# Nanobody substitutions at the interface with a PadR C-terminal domain

The target is a transcription regulator PadR C-terminal domain-containing protein from Bacillaceae.

Target sequence: MHSSLTFFIFLQNYKQELEGRYNTYVSIEQAISNYKDNSEESLYRLFTLDYGKRTTKAAIEWCDFTLDKLSTKVD

Starting nanobody, numbered sequentially along the chain: EVQLQASGGGLVQPGGSLRLSCAASGITVSSAVLSWYRQAPGKQREVVATIFRKGGTAYQDSVEGRFTISRDMAKNTVYLQMNSLKPEDTAVYFCNAMRRVEGAKWYWGQGTQVTVSS

This is the structural model for those sequences.
């Protein structure tokens, strides 16, 4: 039971980190788009940011699923 | 509609104590997982304490032994008793509820400022 409670707290904090990371990617993406640099380098930066956004969002969804399941175990 | 109202913040000297309250409406505190989070300026928001539906509790290492999460079923309110406060505890404190309704649903309250300064 103690290890499940410790992991719950860890995941709550990890989710906060992931949400911050996602928001950072969104902010950088908006800054690049507002600059309107149509260079190939800017395009590949946007591809990399899009990958980061998508993988980070999936990790957040995993946290929500896992926290939900853990909440029923510790009860 | 779920609402969480946090209060009880203030300015306190190091070593002092404060008790935060989070009054809930639209949700019963015994049916949700309730947590206190905090966020210091320029830092990531972090969980400090969680109380589970059947009353079990868990704490972040840096606050364990100093902070106590509890609830009052009659008042539908969750508390954070903060003792031996340190400048590092300075942050905006938020209460949060997770209710299982076809998966987890998360609700956030407004923050209350805690400042620990000499």
């Amino acid at each position: 039971m103690h290890s499940s409670l410790t992991f719950f707290i860890f995941l709550q904090n990890y989710k906060q980190e992931l949400e911050g990371r996602y928001n950072t990617y969104v902010s950088i993406e908006q800054a690049i788009s507002n600059y309107k640099d149509n260079s190939e380098e800017s395009l590949y930066r946007l591809f990399t940011l899009d990958y980061g956004k998508r993988t980070t969002k999936a990790a957040i969804e995993w946290c929500d699923f896992t926290l939900d399941k853990l909440s029923t175990k510790v009860d | 509609e779920v609402q969480l109202q946090a209060s009880g913040g203030g300015l306190v000297q190091p070593g002092g104590s404060l008790r935060l309250s989070c009054a809930a409406s639209g949700i019963t505190v015994s049916s949700a997982v309730l947590s206190w989070y905090r966020q210091a300026p320029g830092k990531q928001r972090e969980v400090v304490a969680t109380i589970f539906r059947k009353g079990g509790t868990a704490y972040q290492d840096s606050v364990e032994g100093r902070f106590t999460i509890s609830r009052d079923m009659a008042k539908n309110t969750v508390y954070l008793q903060m003792n031996s406060l340190k400048p590092e505890d300075t942050a905006v404190y938020f209460c949060n509820a997770m209710r299982r309704v076809e998966g987890a649903k998360w609700y956030w309250g407004q923050g209350t400022q805690v400042t620990v300064s000499s």

All structures and binding effects described here come from computation, not from measurement.

## CDR2 beside target Gln12 and Asp75

Under Thr50→Val, the predicted interface becomes much weaker. The binder's Thr50 hydrogen-bonds to target Gln12, and the variant has no reliable pose. Valine is similar in shape but lacks the hydroxyl, which suggests that this site needs a polar partner.

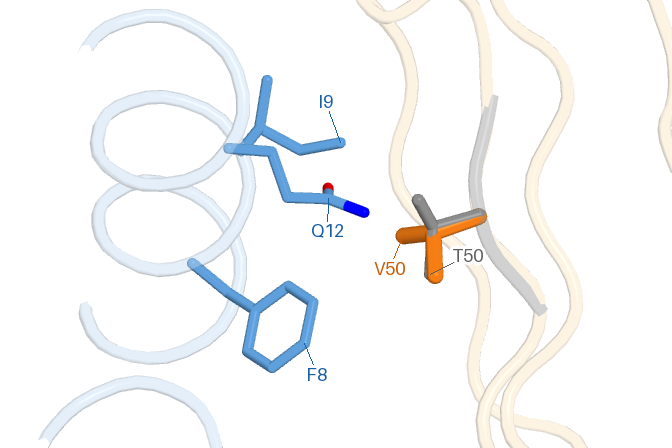
Thr50→Val, overlaid on the earlier pose near target Phe8, Ile9 and Gln12, with the old side chain gray, the new one orange and target residues blue. Throughout, dashed lines are the polar contacts of just the one model drawn; the text follows the consensus of the predictions, so the two can differ.

The variant carrying Arg53→Ile and Gly103→Ala is predicted to bind far less strongly than the starting design. Arg53 hydrogen-bonds to target Ser71 and forms a salt bridge with target Asp75, whereas Gly103 only grazes target Asp68. Isoleucine cannot supply those polar side-chain contacts, but the variant cannot be placed confidently and neither substitution is tested alone.

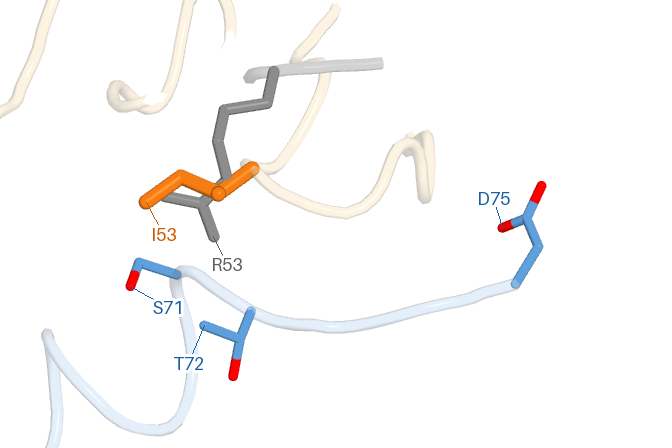
Arg53→Ile with target Ser71, Thr72 and Asp75.

## CDR3 along the target helix

The computed result for Val101→Gly is a gain, and the substitution is carried forward. Val101 has no stable target contact, and glycine merely brushes target Asp68. The larger changes are nearby: the binder's Met98 now packs against target Phe8 and Leu67, and the Gly103 backbone hydrogen-bonds to Asp68, although Ala104 stops packing there. Glycine's backbone freedom probably lets the loop settle against the helix.

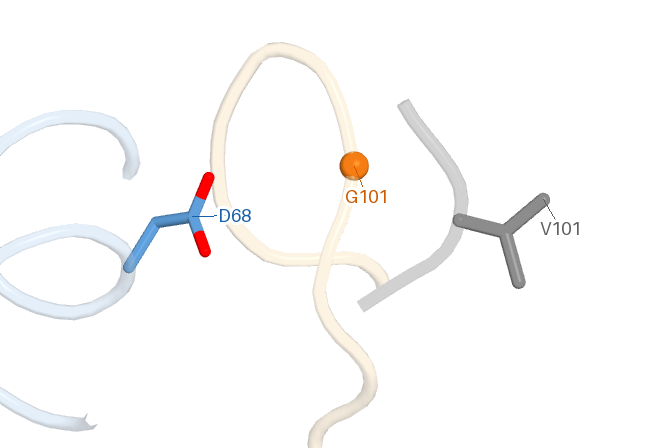
Val101→Gly with target Asp68.

With Met98→Phe, predicted binding goes down sharply. Methionine lies against the hydrophobic target residues Phe8 and Leu67, while phenylalanine sits against the polar Asp68 and Ser71. The binder's Arg53, Gly103 and Ala104 also lose hydrogen bonds. The rigid ring seems unable to fit where the flexible chain does.

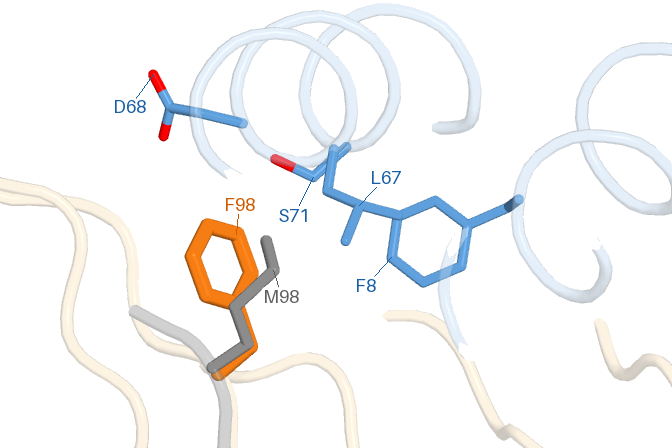
Met98→Phe with target Phe8, Leu67, Asp68 and Ser71.

## CDR2 and CDR3 side chains facing the helices

For modelled binding, Thr50→Ala with Phe52→Ile is harmful. Alanine loses the hydrogen bond to target Gln12. Isoleucine keeps phenylalanine's packing on target Leu5 and Val74 but no longer reaches Phe8. Either loss could contribute.

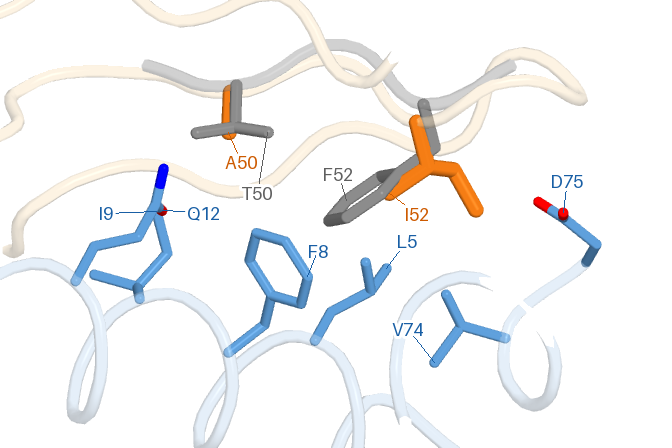
Phe52→Ile and Thr50→Ala with target Leu5, Phe8, Gln12 and Val74.

Given Gly103→Ser, predicted binding stays about level, and the substitution is not kept. Serine gives up the backbone hydrogen bond to target Asp68 but bonds to the backbone of target Asp64 and Phe65. The binder's Gly101 takes over the bond to Asp68, so the exchanges appear to balance.

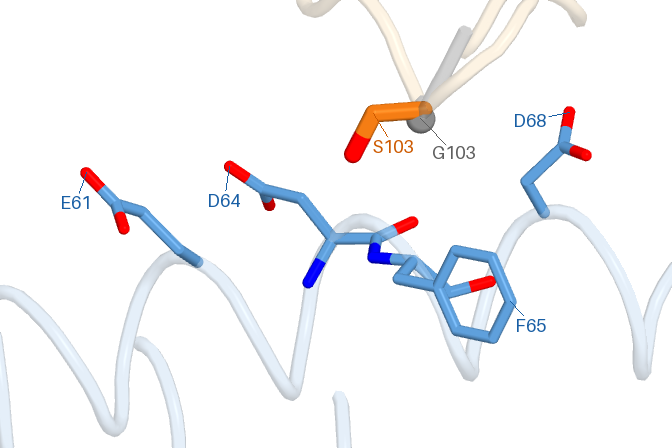
Gly103→Ser with target Asp64, Phe65 and Asp68.

Under Arg53→Leu and Ala104→Ser, the modelled interface becomes much weaker. Leucine loses the hydrogen bonds to target Ser71 and the salt bridge to target Asp75. Serine still packs on target Asp64 but lacks alanine's backbone hydrogen bond to it. The binder's Arg100 also moves its salt bridge from Asp68 to Asp75, and Met98 leaves target Phe8. Both loops are disturbed, so neither substitution can be singled out.

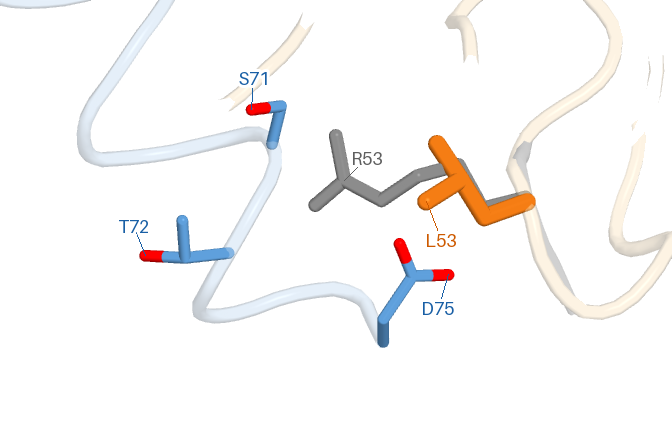
Arg53→Leu with target Ser71, Thr72 and Asp75.

The Lys54→Leu, Ala104→Asp variant is expected to bind far less strongly than the best design so far. Lys54 rests against target Asp75 and Ala104 against target Asp64, and the variant yields no dependable pose. Removing a positive charge beside one aspartate and adding a negative charge beside another could both be unfavorable.

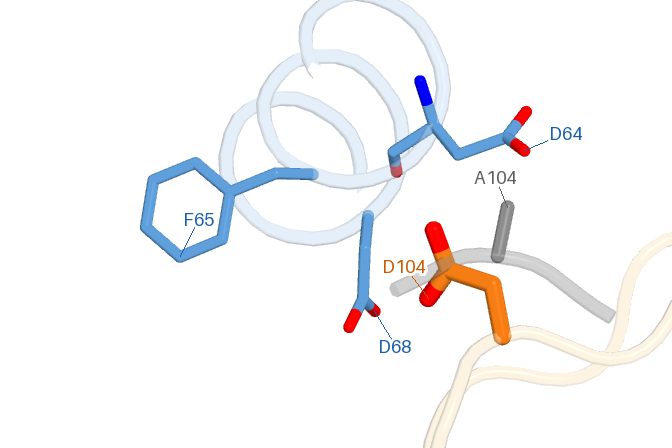
Ala104→Asp, overlaid on the earlier pose, with target Asp64, Phe65 and Asp68.

The prediction for Phe52→Tyr with Thr57→Arg is a large loss. Phe52 packs among target Leu5, Phe8 and Val74, while Thr57 only skims Leu5. A hydroxyl in this hydrophobic patch, or a bulky charge at its edge, may be poorly accommodated, but there is no trustworthy pose to show which.

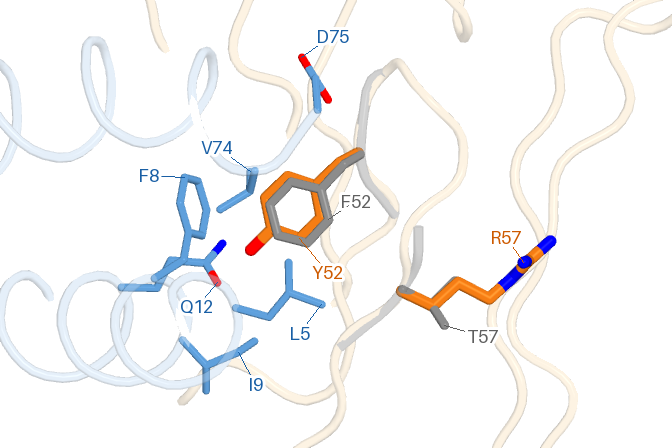
Phe52→Tyr and Thr57→Arg, overlaid on the earlier pose, with target Leu5, Phe8 and Val74.

With Arg53→Leu and Lys54→Arg, predicted binding holds roughly steady, and the pair is not adopted. Position 53 again loses its salt bridge and its bonds to target Ser71. However, both new residues hydrogen-bond to target Asp75 through their backbones, Arg54 packs against it, and the binder's Arg100 picks up Ser71. Arg53 is therefore replaceable in this setting, perhaps because other arginines cover the same residues.

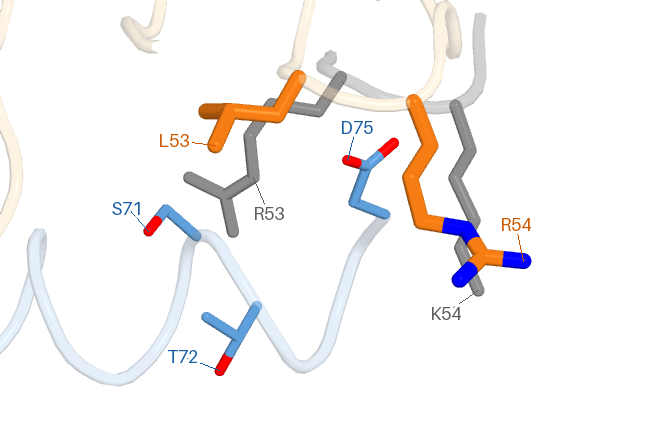
Arg53→Leu and Lys54→Arg with target Ser71, Thr72 and Asp75.

## CDR3 near target Asp68 and CDR1 near Gln12

For predicted binding, Gly101→Arg is detrimental. Glycine lightly touches target Asp68, but arginine finds no lasting contact despite its complementary charge, and the binder's Gly103 loses its backbone bond to Asp68. Since both valine and arginine fare worse than glycine, position 101 probably matters through loop shape.

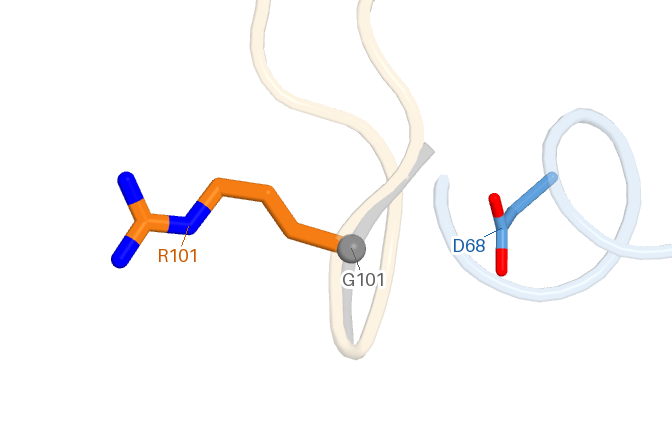
Gly101→Arg with target Asp68.

Given Ser35→Arg and Gly103→Arg, computed binding drops steeply. Ser35 hydrogen-bonds to target Gln12 and the Gly103 backbone to target Asp68, and the variant's placement is uncertain. Crowding is plausible when two small interface residues become arginines, although their separate effects are unknown.

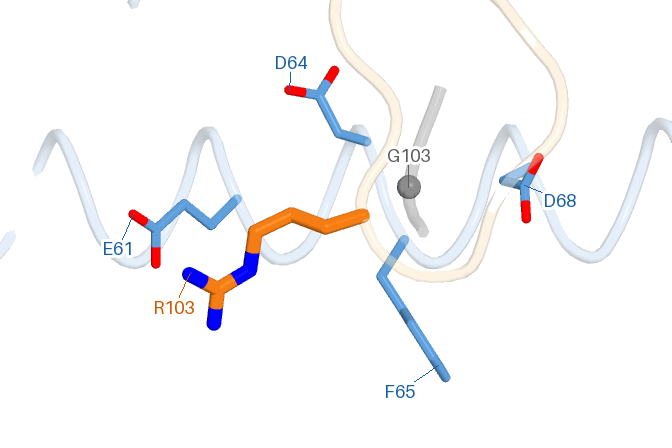
Gly103→Arg with target Glu61, Asp64, Phe65 and Asp68.

Under Arg100→Gln, the predicted interface becomes weaker. Glutamine still packs on target Asp68 and hydrogen-bonds to target Thr72, but it cannot form arginine's salt bridge with Asp68. The binder's Tyr37 also loses its bond to target Gln12. Positive charge seems to be worth more here than a neutral hydrogen bond.

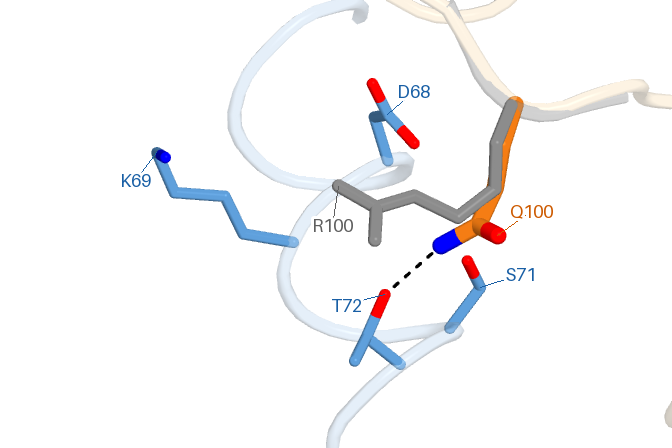
Arg100→Gln with target Asp68, Ser71 and Thr72.

## The loops around target Asp64 to Asp75

The Arg53→Tyr variant is predicted to bind far less strongly than the best design so far. The nanobody adopts a different pose, with tyrosine packing on target Phe8 and Ser71 and hydrogen-bonding to Asp68, Ser71 and the Leu67 backbone. Arginine's salt bridge to target Asp75 is gone, and the new contacts apparently do not make up for the original arrangement.

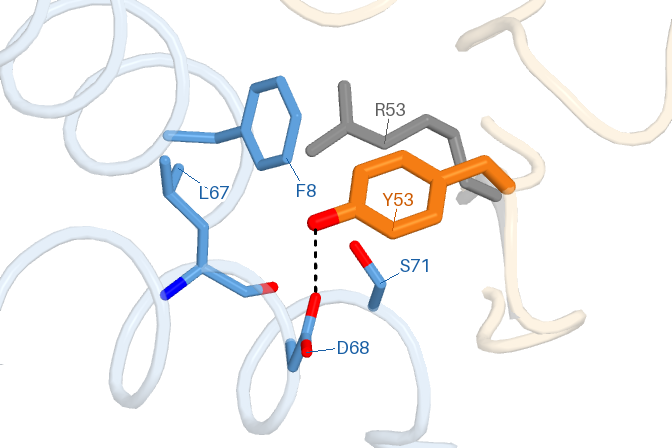
Arg53→Tyr, with the old binder overlaid on the new pose, beside target Phe8, Leu67, Asp68 and Ser71.

The computed result for Glu102→Gly is essentially no change, and glutamate is retained. Both residues make only glancing contact with target Asp68, so this side chain appears to contribute little.

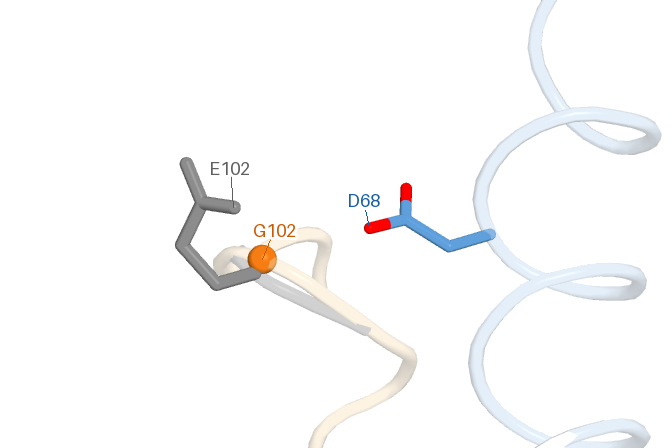
Glu102→Gly with target Asp68.

With Gly56→Arg and Gly103→Pro, predicted binding goes up, and both substitutions are carried forward. Where Gly56 has no stable contact, arginine packs on target Leu5 and hydrogen-bonds to the backbone of target Val74. Proline gives up glycine's backbone bond to target Asp68 but packs on target Asp64 and Phe65, while the backbones of the binder's Gly101 and Glu102 now bond to Asp68. Added contact and a stiffer loop may both help, though the gain can be assigned only to the pair.

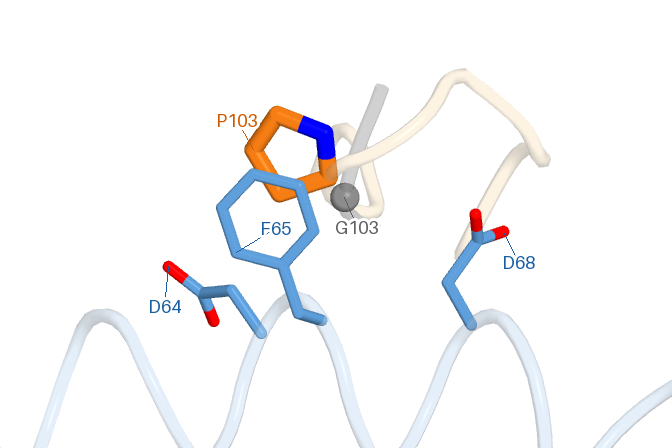
Gly103→Pro with target Asp64, Phe65 and Asp68.

For modelled binding, Ala104→Pro with Trp106→Asp makes little difference, and the pair is not kept. Proline loses alanine's backbone bond to target Asp64 and packs on target Phe65 and Asp68. Tryptophan packs on target Lys15 and Leu67 and hydrogen-bonds to Asp64, whereas aspartate forms a salt bridge with Lys15 but lies near the like-charged Asp64. The new contacts may offset the lost ones.

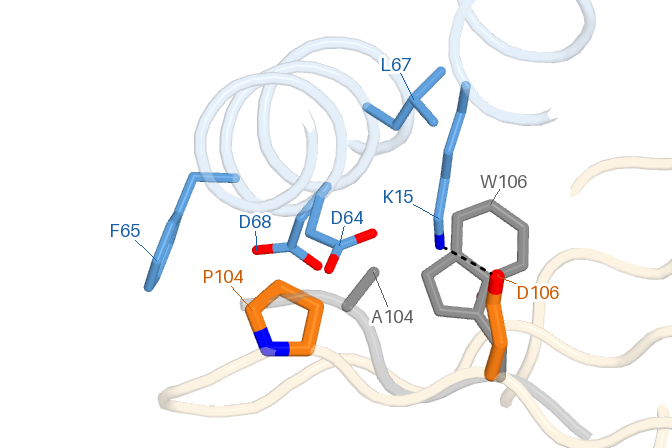
Trp106→Asp and Ala104→Pro with target Lys15, Asp64, Phe65, Leu67 and Asp68.

Given Ala104→Pro alone, predicted binding stays about level, and alanine is retained. Proline trades the backbone bond to target Asp64 for packing against it, and the binder's Glu102 gains a salt bridge to target Lys69. Comparison with the preceding trial suggests that Trp106→Asp is also roughly neutral, at least alongside Pro104.

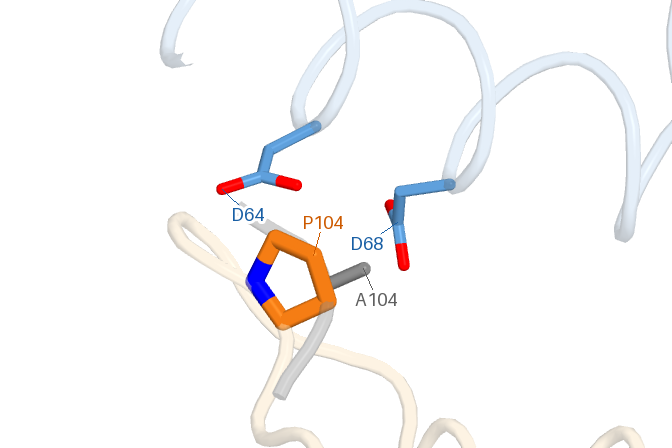
Ala104→Pro with target Asp64 and Asp68.

## The complete interface

The best design overall carries Gly56→Arg, Val101→Gly and Gly103→Pro. It has a confidently modelled interface and is predicted to bind far better than the starting nanobody.

Final sequence: EVQLQASGGGLVQPGGSLRLSCAASGITVSSAVLSWYRQAPGKQREVVATIFRKGRTAYQDSVEGRFTISRDMAKNTVYLQMNSLKPEDTAVYFCNAMRRGEPAKWYWGQGTQVTVSS

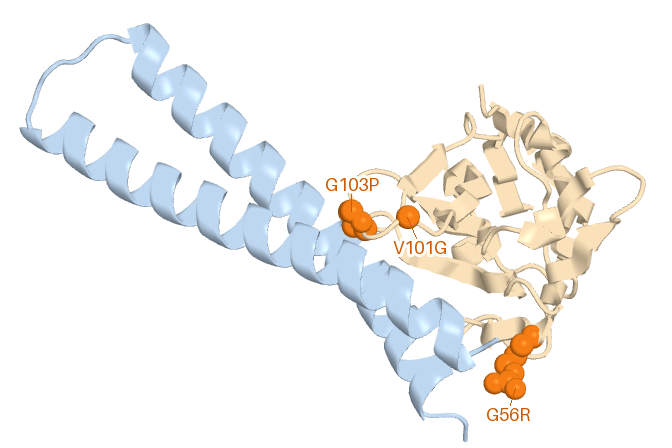
The whole final complex, with the target pale blue, the binder pale orange and side chains that differ from the start as orange spheres.

Against the target's hydrophobic Leu5, Phe8, Leu67 and Val74, the predictions favor an aromatic Phe52 and a flexible Met98 on the binder. At target Gln12 they favor the small hydroxyl side chain of Thr50, with Ser35 bonding alongside it. The acidic target residues Asp68 and Asp75 suit positive partners, namely Arg100 and an arginine at 53, or possibly 54. CDR3 fares best with glycine at 101, and Pro103 is favored together with Arg56. Positions 102, 104 and 106 tolerate some change.

The predictions argue against removing the hydroxyl at 50, placing an aromatic ring at 53 or 98, giving 101 a bulky side chain, or neutralizing 100. On weaker evidence from paired substitutions, they also disfavor arginine at 35 and aspartate at 104, next to target Asp64.